The target is a response regulator from a Lentisphaeria bacterium, or possibly one domain of it: MDVVIVDDALLIQMHLKSFFKNVMKYNVVATGNDGIAAVELYKDFKPDLLTLDLSMPNKNGTDALREILEFDPKARVIICSAITDANKITETLNMGACCYIKKPLIFSDPEYILQIKEDIAEALED

The starting binder is a nanobody of 118 residues: QVQLVESGGGLVQAGGSLRLSCAASRSLRSMRAIGWYRQAPGKQRELVADIFGIVFENYADSVKGRFTIARDNAKNTAYLQMNSLKPEDTAVYYCNAGLRRNEGEQLWGQGTQVTVSS

Backbone model:
Amino acid sequence: MDVVIVDDALLIQMHLKSFFKNVMKYNVVATGNDGIAAVELYKDFKPDLLTLDLSMPNKNGTDALREILEFDPKARVIICSAITDANKITETLNMGACCYIKKPLIFSDPEYILQIKEDIAEALED
Amino acid sequence: QVQLVESGGGLVQAGGSLRLSCAASRSLRSMRAIGWYRQAPGKQRELVADIFGIVFENYADSVKGRFTIARDNAKNTAYLQMNSLKPEDTAVYYCNAGLRRNEGEQLWGQGTQVTVSS
Repeated sequence: MDVVIVDDALLIQMHLKSFFKNVMKYNVVATGNDGIAAVELYKDFKPDLLTLDLSMPNKNGTDALREILEFDPKARVIICSAITDANKITETLNMGACCYIKKPLIFSDPEYILQIKEDIAEALED
Repeated sequence: QVQLVESGGGLVQAGGSLRLSCAASRSLRSMRAIGWYRQAPGKQRELVADIFGIVFENYADSVKGRFTIARDNAKNTAYLQMNSLKPEDTAVYYCNAGLRRNEGEQLWGQGTQVTVSS
């Protein structure tokens, strides 16, 4: 499983890299820090997963999500965001995001890690 | 084809409680999210609550603290417990689900009427 991580916060990128590498045993092939990078990295790498922050400079994550899904309707995009507005969360899921993970990432809690791992595994099932 | 069947609506006094059920004909795990919308006369359909993933529940601000959503994967059923009901909660409540890898298609139940009298 190849993963692209897109978030403008370096600490979030580091936490997600560690999670995918050590917990999921996935290969992180690239990272990006804005919505333009999200679209370009998806097109370049065609990863099995792309994680996407919603609040980014240059192109917001909602616009990036739309462009990625227009390019590849089968794209597996996981939203990882601090936004807790219910309508915004539901909007991204209805657009075709396969999963939504709320920040903060509580990777110090083993039960939380297991739940996130199961959510991602279910999102990858056909 | 996936079907959603709602039940549990009715007439209740303000301050009362109702529990809505949505039975799905397919595993809840095959869905990105499952939840509830409502539509009052003359208003747009609005999100009430949904569940996505194992750990995440979503509530409209107008129902936080009063409504609770839950899912039972063994019974393929989502529940909406509605407490401290107010007349403004009067609406038709619709179950909604999005299937994984279904590009923008949402499935809707038939709706169940909830009427809260003052």

The site includes a helical stretch of the target bearing Ala86, Ile89, Thr90, Leu93 and Asn94, a loop with Gly96 and Cys98, and a strand with Tyr100 and Lys102. Another helical stretch presents Gln115 and the acidic Glu118, Asp119, Glu122 and Glu125. Numbering is sequential along each chain and follows no antibody scheme. Every structure and outcome here is computed, and none is measured.

The starting design is the first incumbent, or best design so far, and it cannot be placed reliably on the target. The first mutant changes its Arg32 to Tyr in CDR1, Asp50 to Gly and Phe56 to Tyr in CDR2, and Arg101 to Ser in CDR3. It looks like a worse binder in prediction. Its placement is also uncertain, so contacts cannot explain the loss.

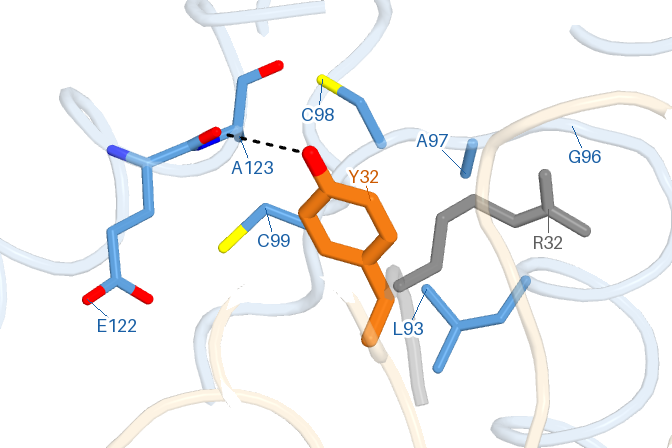
Arg32 to Tyr, with the old side chain in gray, the new one in orange and target residues, including Leu93, Gly96 and Ala97, in blue. These views use one predicted model apiece and draw its polar contacts as dashes; a bond that most other predictions lack is treated as absent in the text.

With Asn58 to Glu in CDR2, the nanobody binds less favorably than the incumbent in the modelled complex. A neutral amide becomes a longer, negatively charged side chain, but there is no dependable picture of what either one meets.

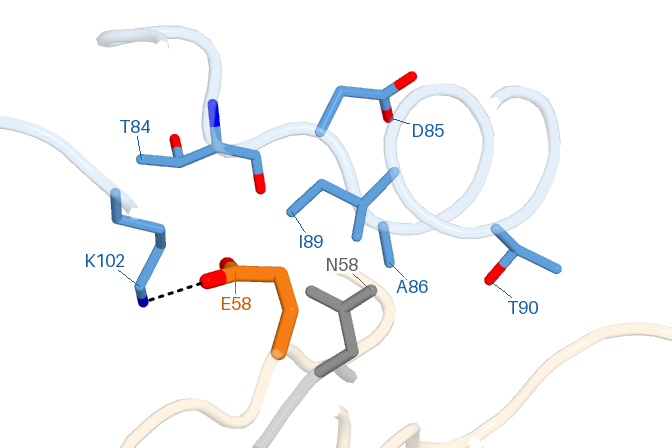
Asn58 to Glu, shown with target Ala86, Ile89 and Thr90.

For Asn58 to Lys with Arg100 to Lys in CDR3, predicted affinity falls below the incumbent's. Neither charge has helped at binder position 58, though the second mutation could be responsible here, and the binding mode remains unresolved.

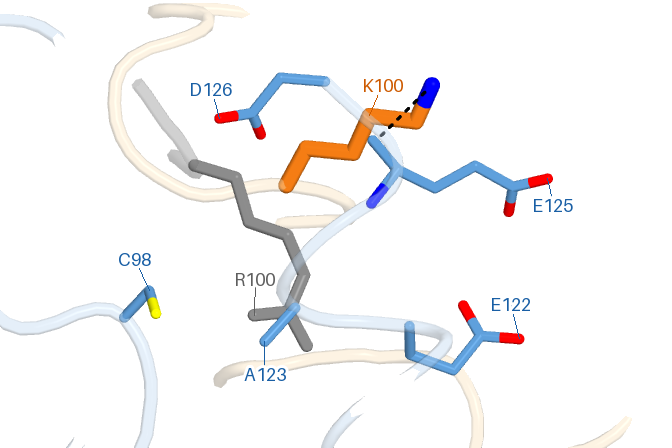
Arg100 to Lys, shown with target Cys98, Glu122 and Ala123.

The mutant combining Phe56 to Ala with Arg100 to Lys is predicted to be a poorer binder than the incumbent. It gives up an aromatic ring and trades a guanidinium for an amine. Without a trustworthy pose, neither change can be tied to a contact.

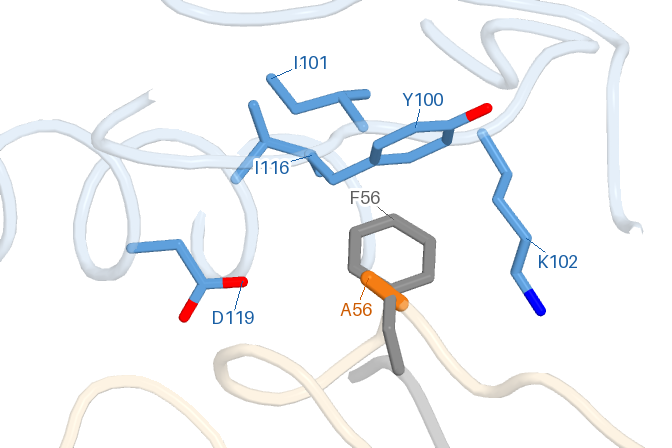
Phe56 to Ala, shown with target Tyr100, Lys102 and Asp119.

Changing Glu57 to Ile and Asn58 to Gln in CDR2, along with Arg100 to Lys and Arg101 to Tyr, gives less favorable modelled binding than the incumbent. Two charged side chains become more hydrophobic, yet the nanobody still finds no clear position.

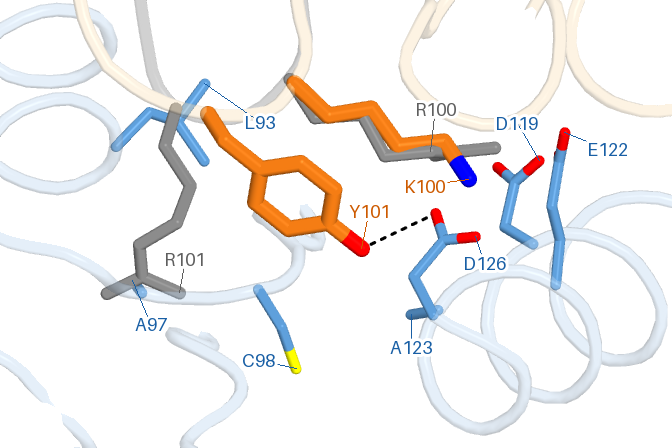
Arg101 to Tyr and Arg100 to Lys, with the old binder laid onto the new pose beside target Leu93, Cys98 and Glu122.

For Phe52 to Asp in CDR2, computed affinity is diminished against the incumbent. Replacing a ring with a small carboxylate may remove useful hydrophobic surface, although the pose is too uncertain to confirm this.

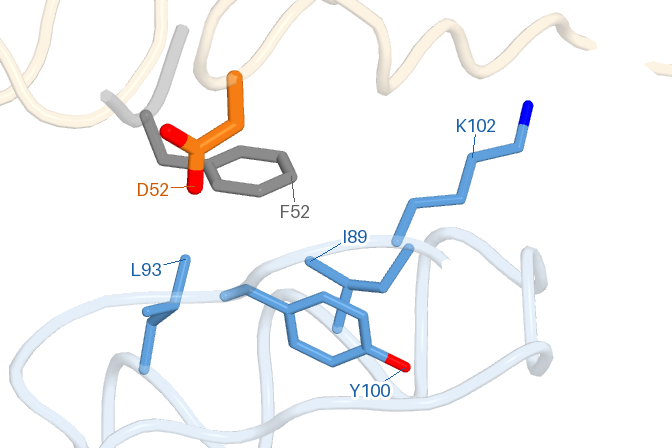
Phe52 to Asp, shown with target Ile89, Leu93 and Tyr100.

Phe56 to Leu with Arg101 to Glu makes a weaker predicted binder than the incumbent. The smaller hydrophobe and the charge reversal cannot be judged separately, and there are no reliable contacts to consult.

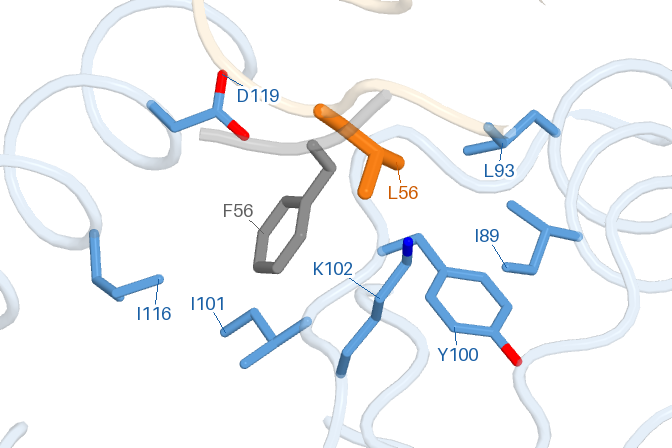
Phe56 to Leu, shown with target Ile89, Tyr100 and Lys102.

With Val55 to Thr in CDR2, the modelled nanobody binds far more favorably and becomes the incumbent. A credible pose now appears, in which Thr55 lightly brushes target Gln115, Asp119 and Glu122. Threonine keeps valine's branched shape but replaces a methyl with a hydroxyl, which plausibly suits these polar neighbours. Such faint contacts do not fully explain so large a gain.

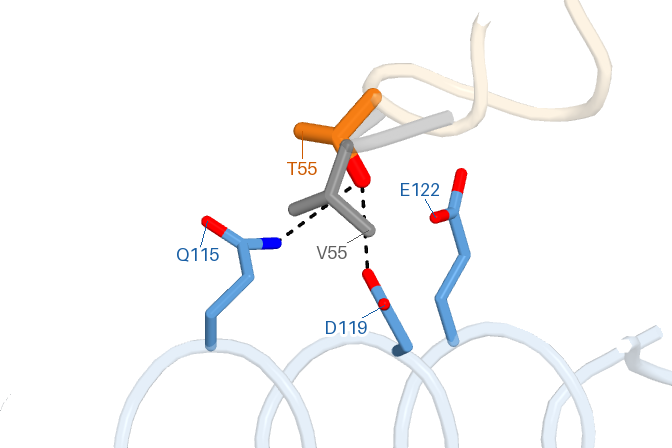
Val55 to Thr, with the old binder laid onto the new pose beside target Gln115, Asp119 and Glu122.

For Ile54 to Arg with Tyr59 to Ile, both in CDR2, predicted affinity improves on the incumbent, and both are kept. Arg54 retains the backbone hydrogen bond that isoleucine makes to target Glu122, adds packing against that residue and forms a salt bridge with target Glu125. Binder position 59 only grazes target Ala86 before and after. A positive charge beside the acidic helix is the likelier cause, though it is not tested alone.

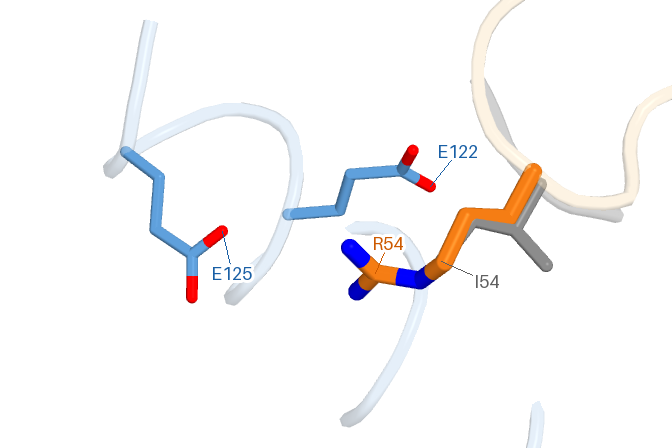
Ile54 to Arg, shown with target Glu122 and Glu125.

The Arg32 to Ala mutant looks like a far worse binder than the incumbent in prediction. Arg32 hydrogen bonds to the backbone of target Leu93 and Ala97, and with alanine the nanobody no longer has a reliable pose. The long hydrogen bond donor appears to anchor this version of the interface.

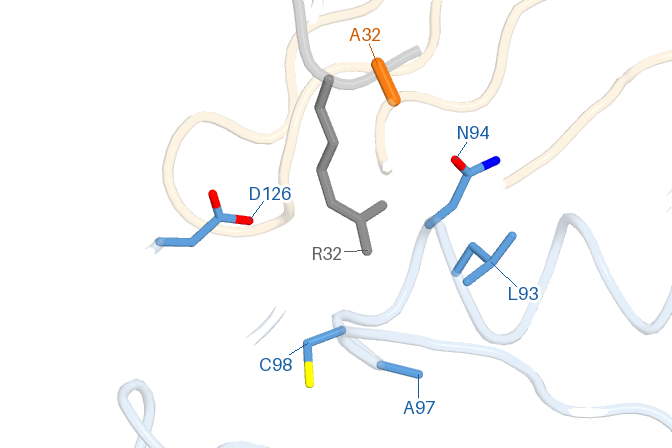
Arg32 to Ala, shown with target Leu93, Asn94 and Ala97.

With Gly53 to Ser in CDR2, modelled binding is far less favorable than the incumbent's. Glycine scarcely meets target Glu122, whereas serine hydrogen bonds to target Asp119 and rests against it. The pose shifts, and despite some new contacts, binder Phe52, Arg54 and Phe56 lose their packing against target Thr90, Glu122 and Leu93, respectively. The loop may need glycine's small size or backbone freedom to seat its neighbours.

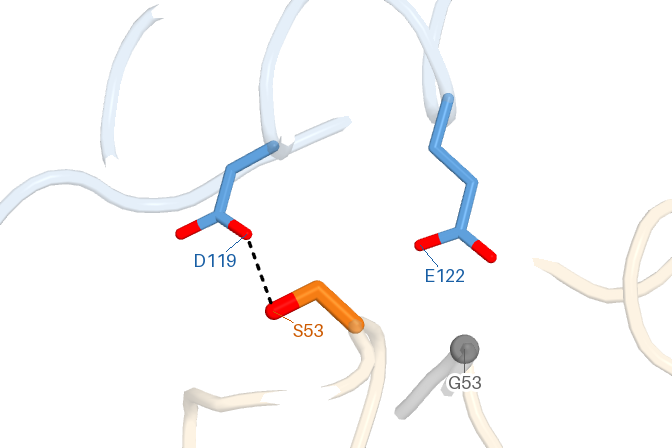
Gly53 to Ser, shown with target Asp119 and Glu122.

For Glu103 to Pro in CDR3, expected affinity drops below the incumbent's. Glutamate has no lasting target contact, and proline only skims target Asn94, Met95 and Gly96. As the nanobody shifts, its Arg100 gains a salt bridge to target Glu122, but its Phe56 leaves target Leu93 and its Arg101 loses hydrogen bonds to the backbone of target Ala75 and Gly96. Proline's rigidity may therefore carry an indirect cost.

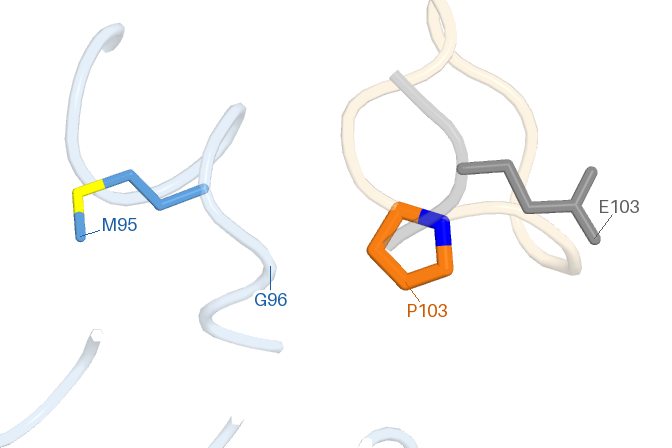
Glu103 to Pro, shown with target Met95 and Gly96.

The next mutant combines Phe52 to Ile with three CDR3 mutations, Gly98 to Ile, Glu103 to Pro and Gln106 to Asn. It is a better predicted binder and becomes the incumbent. Binder position 52 keeps its packing against target Leu93 and exchanges target Thr90 for Ile89. Binder Ile98 lies against target Leu93 and Asn94, where glycine makes no steady contact. Binder Asn106 turns a faint touch on target Asn94 into a hydrogen bond, while Pro103 has no stable partner.

The pose moves too, bringing binder Arg29 into salt bridges with target Glu122 and Glu125, while contacts including Arg54's backbone hydrogen bond to target Glu122 are lost. Better coverage of Leu93 and the new charge pairing could explain the gain, but no single mutation can claim it, and proline alone was unfavorable.

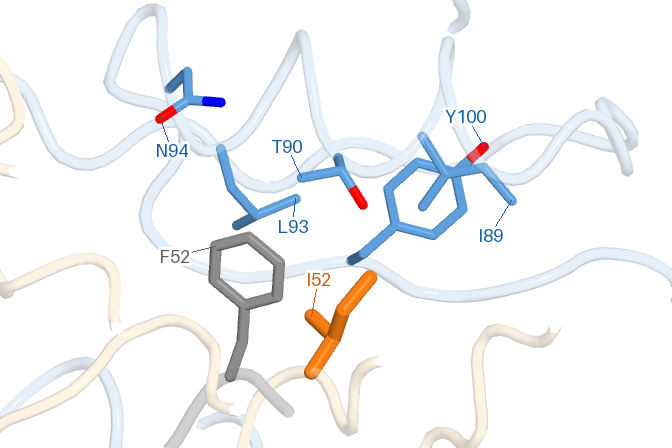
Phe52 to Ile, shown with target Ile89, Thr90 and Leu93.

With Asp50 to Ser, the modelled nanobody binds about as favorably as the incumbent, which stays in place. Aspartate's hydrogen bond to target Thr90 fades to a light touch, and some packing against target Leu93 and Asn87 is lost. New hydrogen bonds from binder Arg32 and Gly104 to the target backbone may compensate.

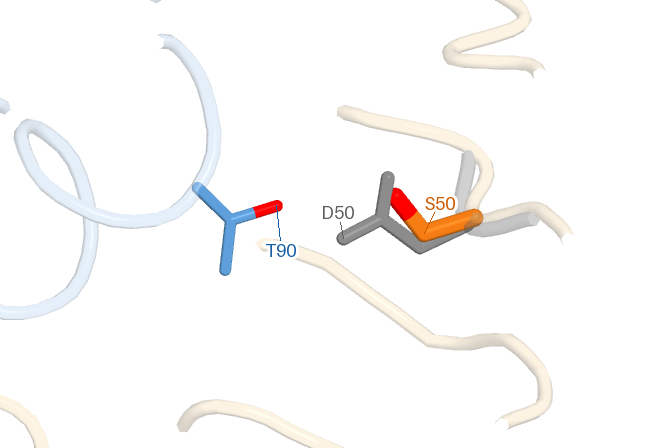
Asp50 to Ser, shown with target Thr90.

For Met31 to Phe with Arg32 to Ala, both in CDR1, predicted affinity rises above the incumbent's, and the pair is carried forward. Neither residue at position 31 holds a target contact. Ala32 still packs against target Leu93 but gives up arginine's hydrogen bonds. In CDR3, Arg100 trades its salt bridge with target Glu122 for packing against target Cys98, and Asn102 gains packing and a hydrogen bond at target Leu69.

Alanine alone was very costly at position 32 earlier. The remodelled interface may no longer need the arginine anchor, or Phe31 may reshape the loop, and these mutants cannot distinguish the two.

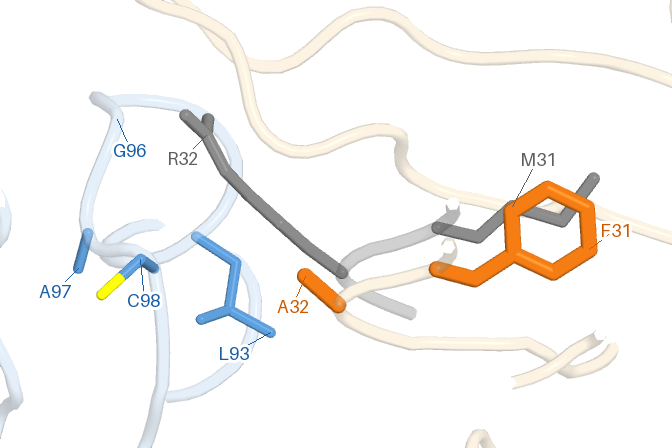
Arg32 to Ala and Met31 to Phe, shown with target Leu93, Gly96, Ala97 and Cys98.

Arg29 to Gly in CDR1 with Gly104 to Thr in CDR3 gives a worse predicted binder than the incumbent. Gly29 cannot maintain the salt bridges to target Glu122 and Glu125, and Thr104 loses glycine's backbone-to-backbone hydrogen bond with target Asn94. Binder Asn102 also lets go of target Leu69, and binder Arg101 approaches the like charge of target Arg76. Either mutation could account for the decline.

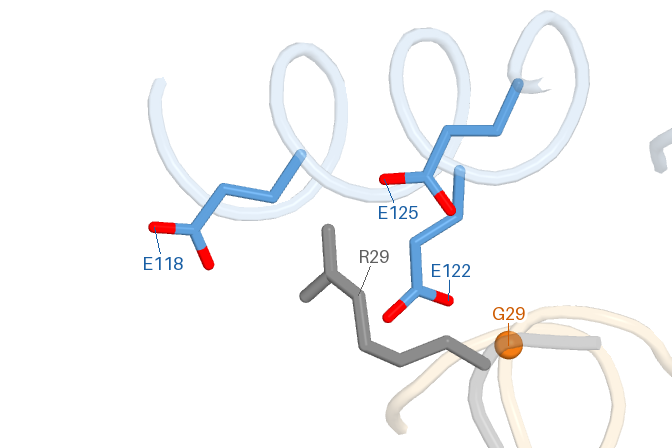
Arg29 to Gly, shown with target Glu118, Glu122 and Glu125.

With Ile98 to Leu and Arg101 to Asn, computed binding is less favorable than the incumbent's. Leu98 keeps contact with target Leu93 and adds Asn94, but binder Ala32 loses its packing against Leu93. Asn101 lacks arginine's glancing contact with target Gly96. Altered branching or the lost charge may matter, though these small differences do not settle the cause.

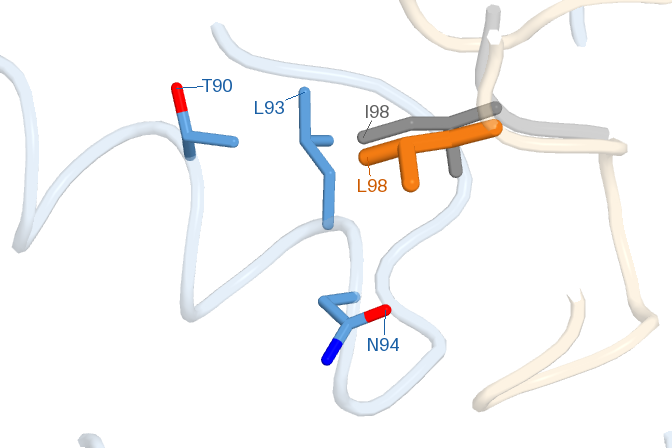
Ile98 to Leu, shown with target Thr90, Leu93 and Asn94.

The best design overall carries Met31 to Phe, Arg32 to Ala, Phe52 to Ile, Ile54 to Arg, Val55 to Thr, Tyr59 to Ile, Gly98 to Ile, Glu103 to Pro and Gln106 to Asn. It is predicted to bind far better than the start, with a confidently modelled interface.

Its sequence is: QVQLVESGGGLVQAGGSLRLSCAASRSLRSFAAIGWYRQAPGKQRELVADIIGRTFENIADSVKGRFTIARDNAKNTAYLQMNSLKPEDTAVYYCNAILRRNPGENLWGQGTQVTVSS

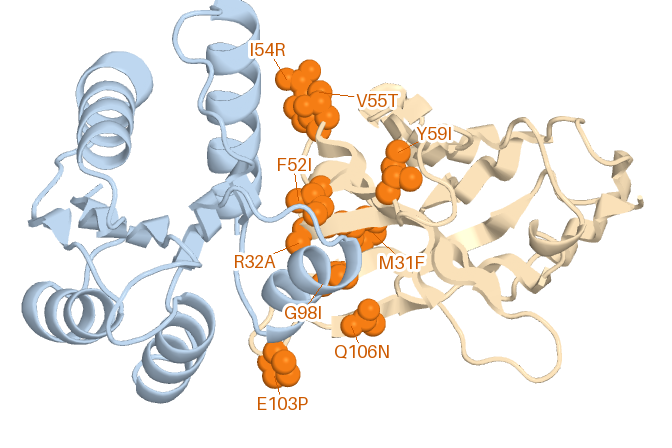
The whole final complex, with the target in pale blue, the binder in pale orange and side chains that differ from the start as orange spheres.

The predictions favor hydrophobic cover at the centre of this site. Binder Ala32, Ile52 and Ile98 gather around target Leu93, binder Phe56 lies against target Ile89, Tyr100 and Lys102, and framework Leu47 meets target Ala86 and Asn87. Along the acidic helix they favor positive and polar side chains. Binder Arg29 pairs with target Glu122 and Glu125, framework Arg71 also pairs with Glu122, and Arg54 now packs against target Glu118. Binder Thr55, the one gain traced to a single mutation, hydrogen bonds to target Gln115.

Hydrogen bonding groups complete the modelled interface. Binder Asn58 and Asp50 engage target Thr90, though serine is tolerated at position 50. Binder Asn106 and the Gly104 backbone hold target Asn94, while binder Arg100 reaches the target backbone at Cys98 and binder Asn102 does so at Leu69 and Pro73.

The predictions argue against serine in place of binder Gly53 and, in the starting design at least, against the acids tried at positions 52 and 58. Every mutant replacing binder Arg29, Phe56, Arg100, Arg101 or Gly104 also fares worse, although none isolates those changes. Ala32 and Pro103 each lose alone and appear in later winning combinations, so they are favored only alongside the mutations that accompany them here.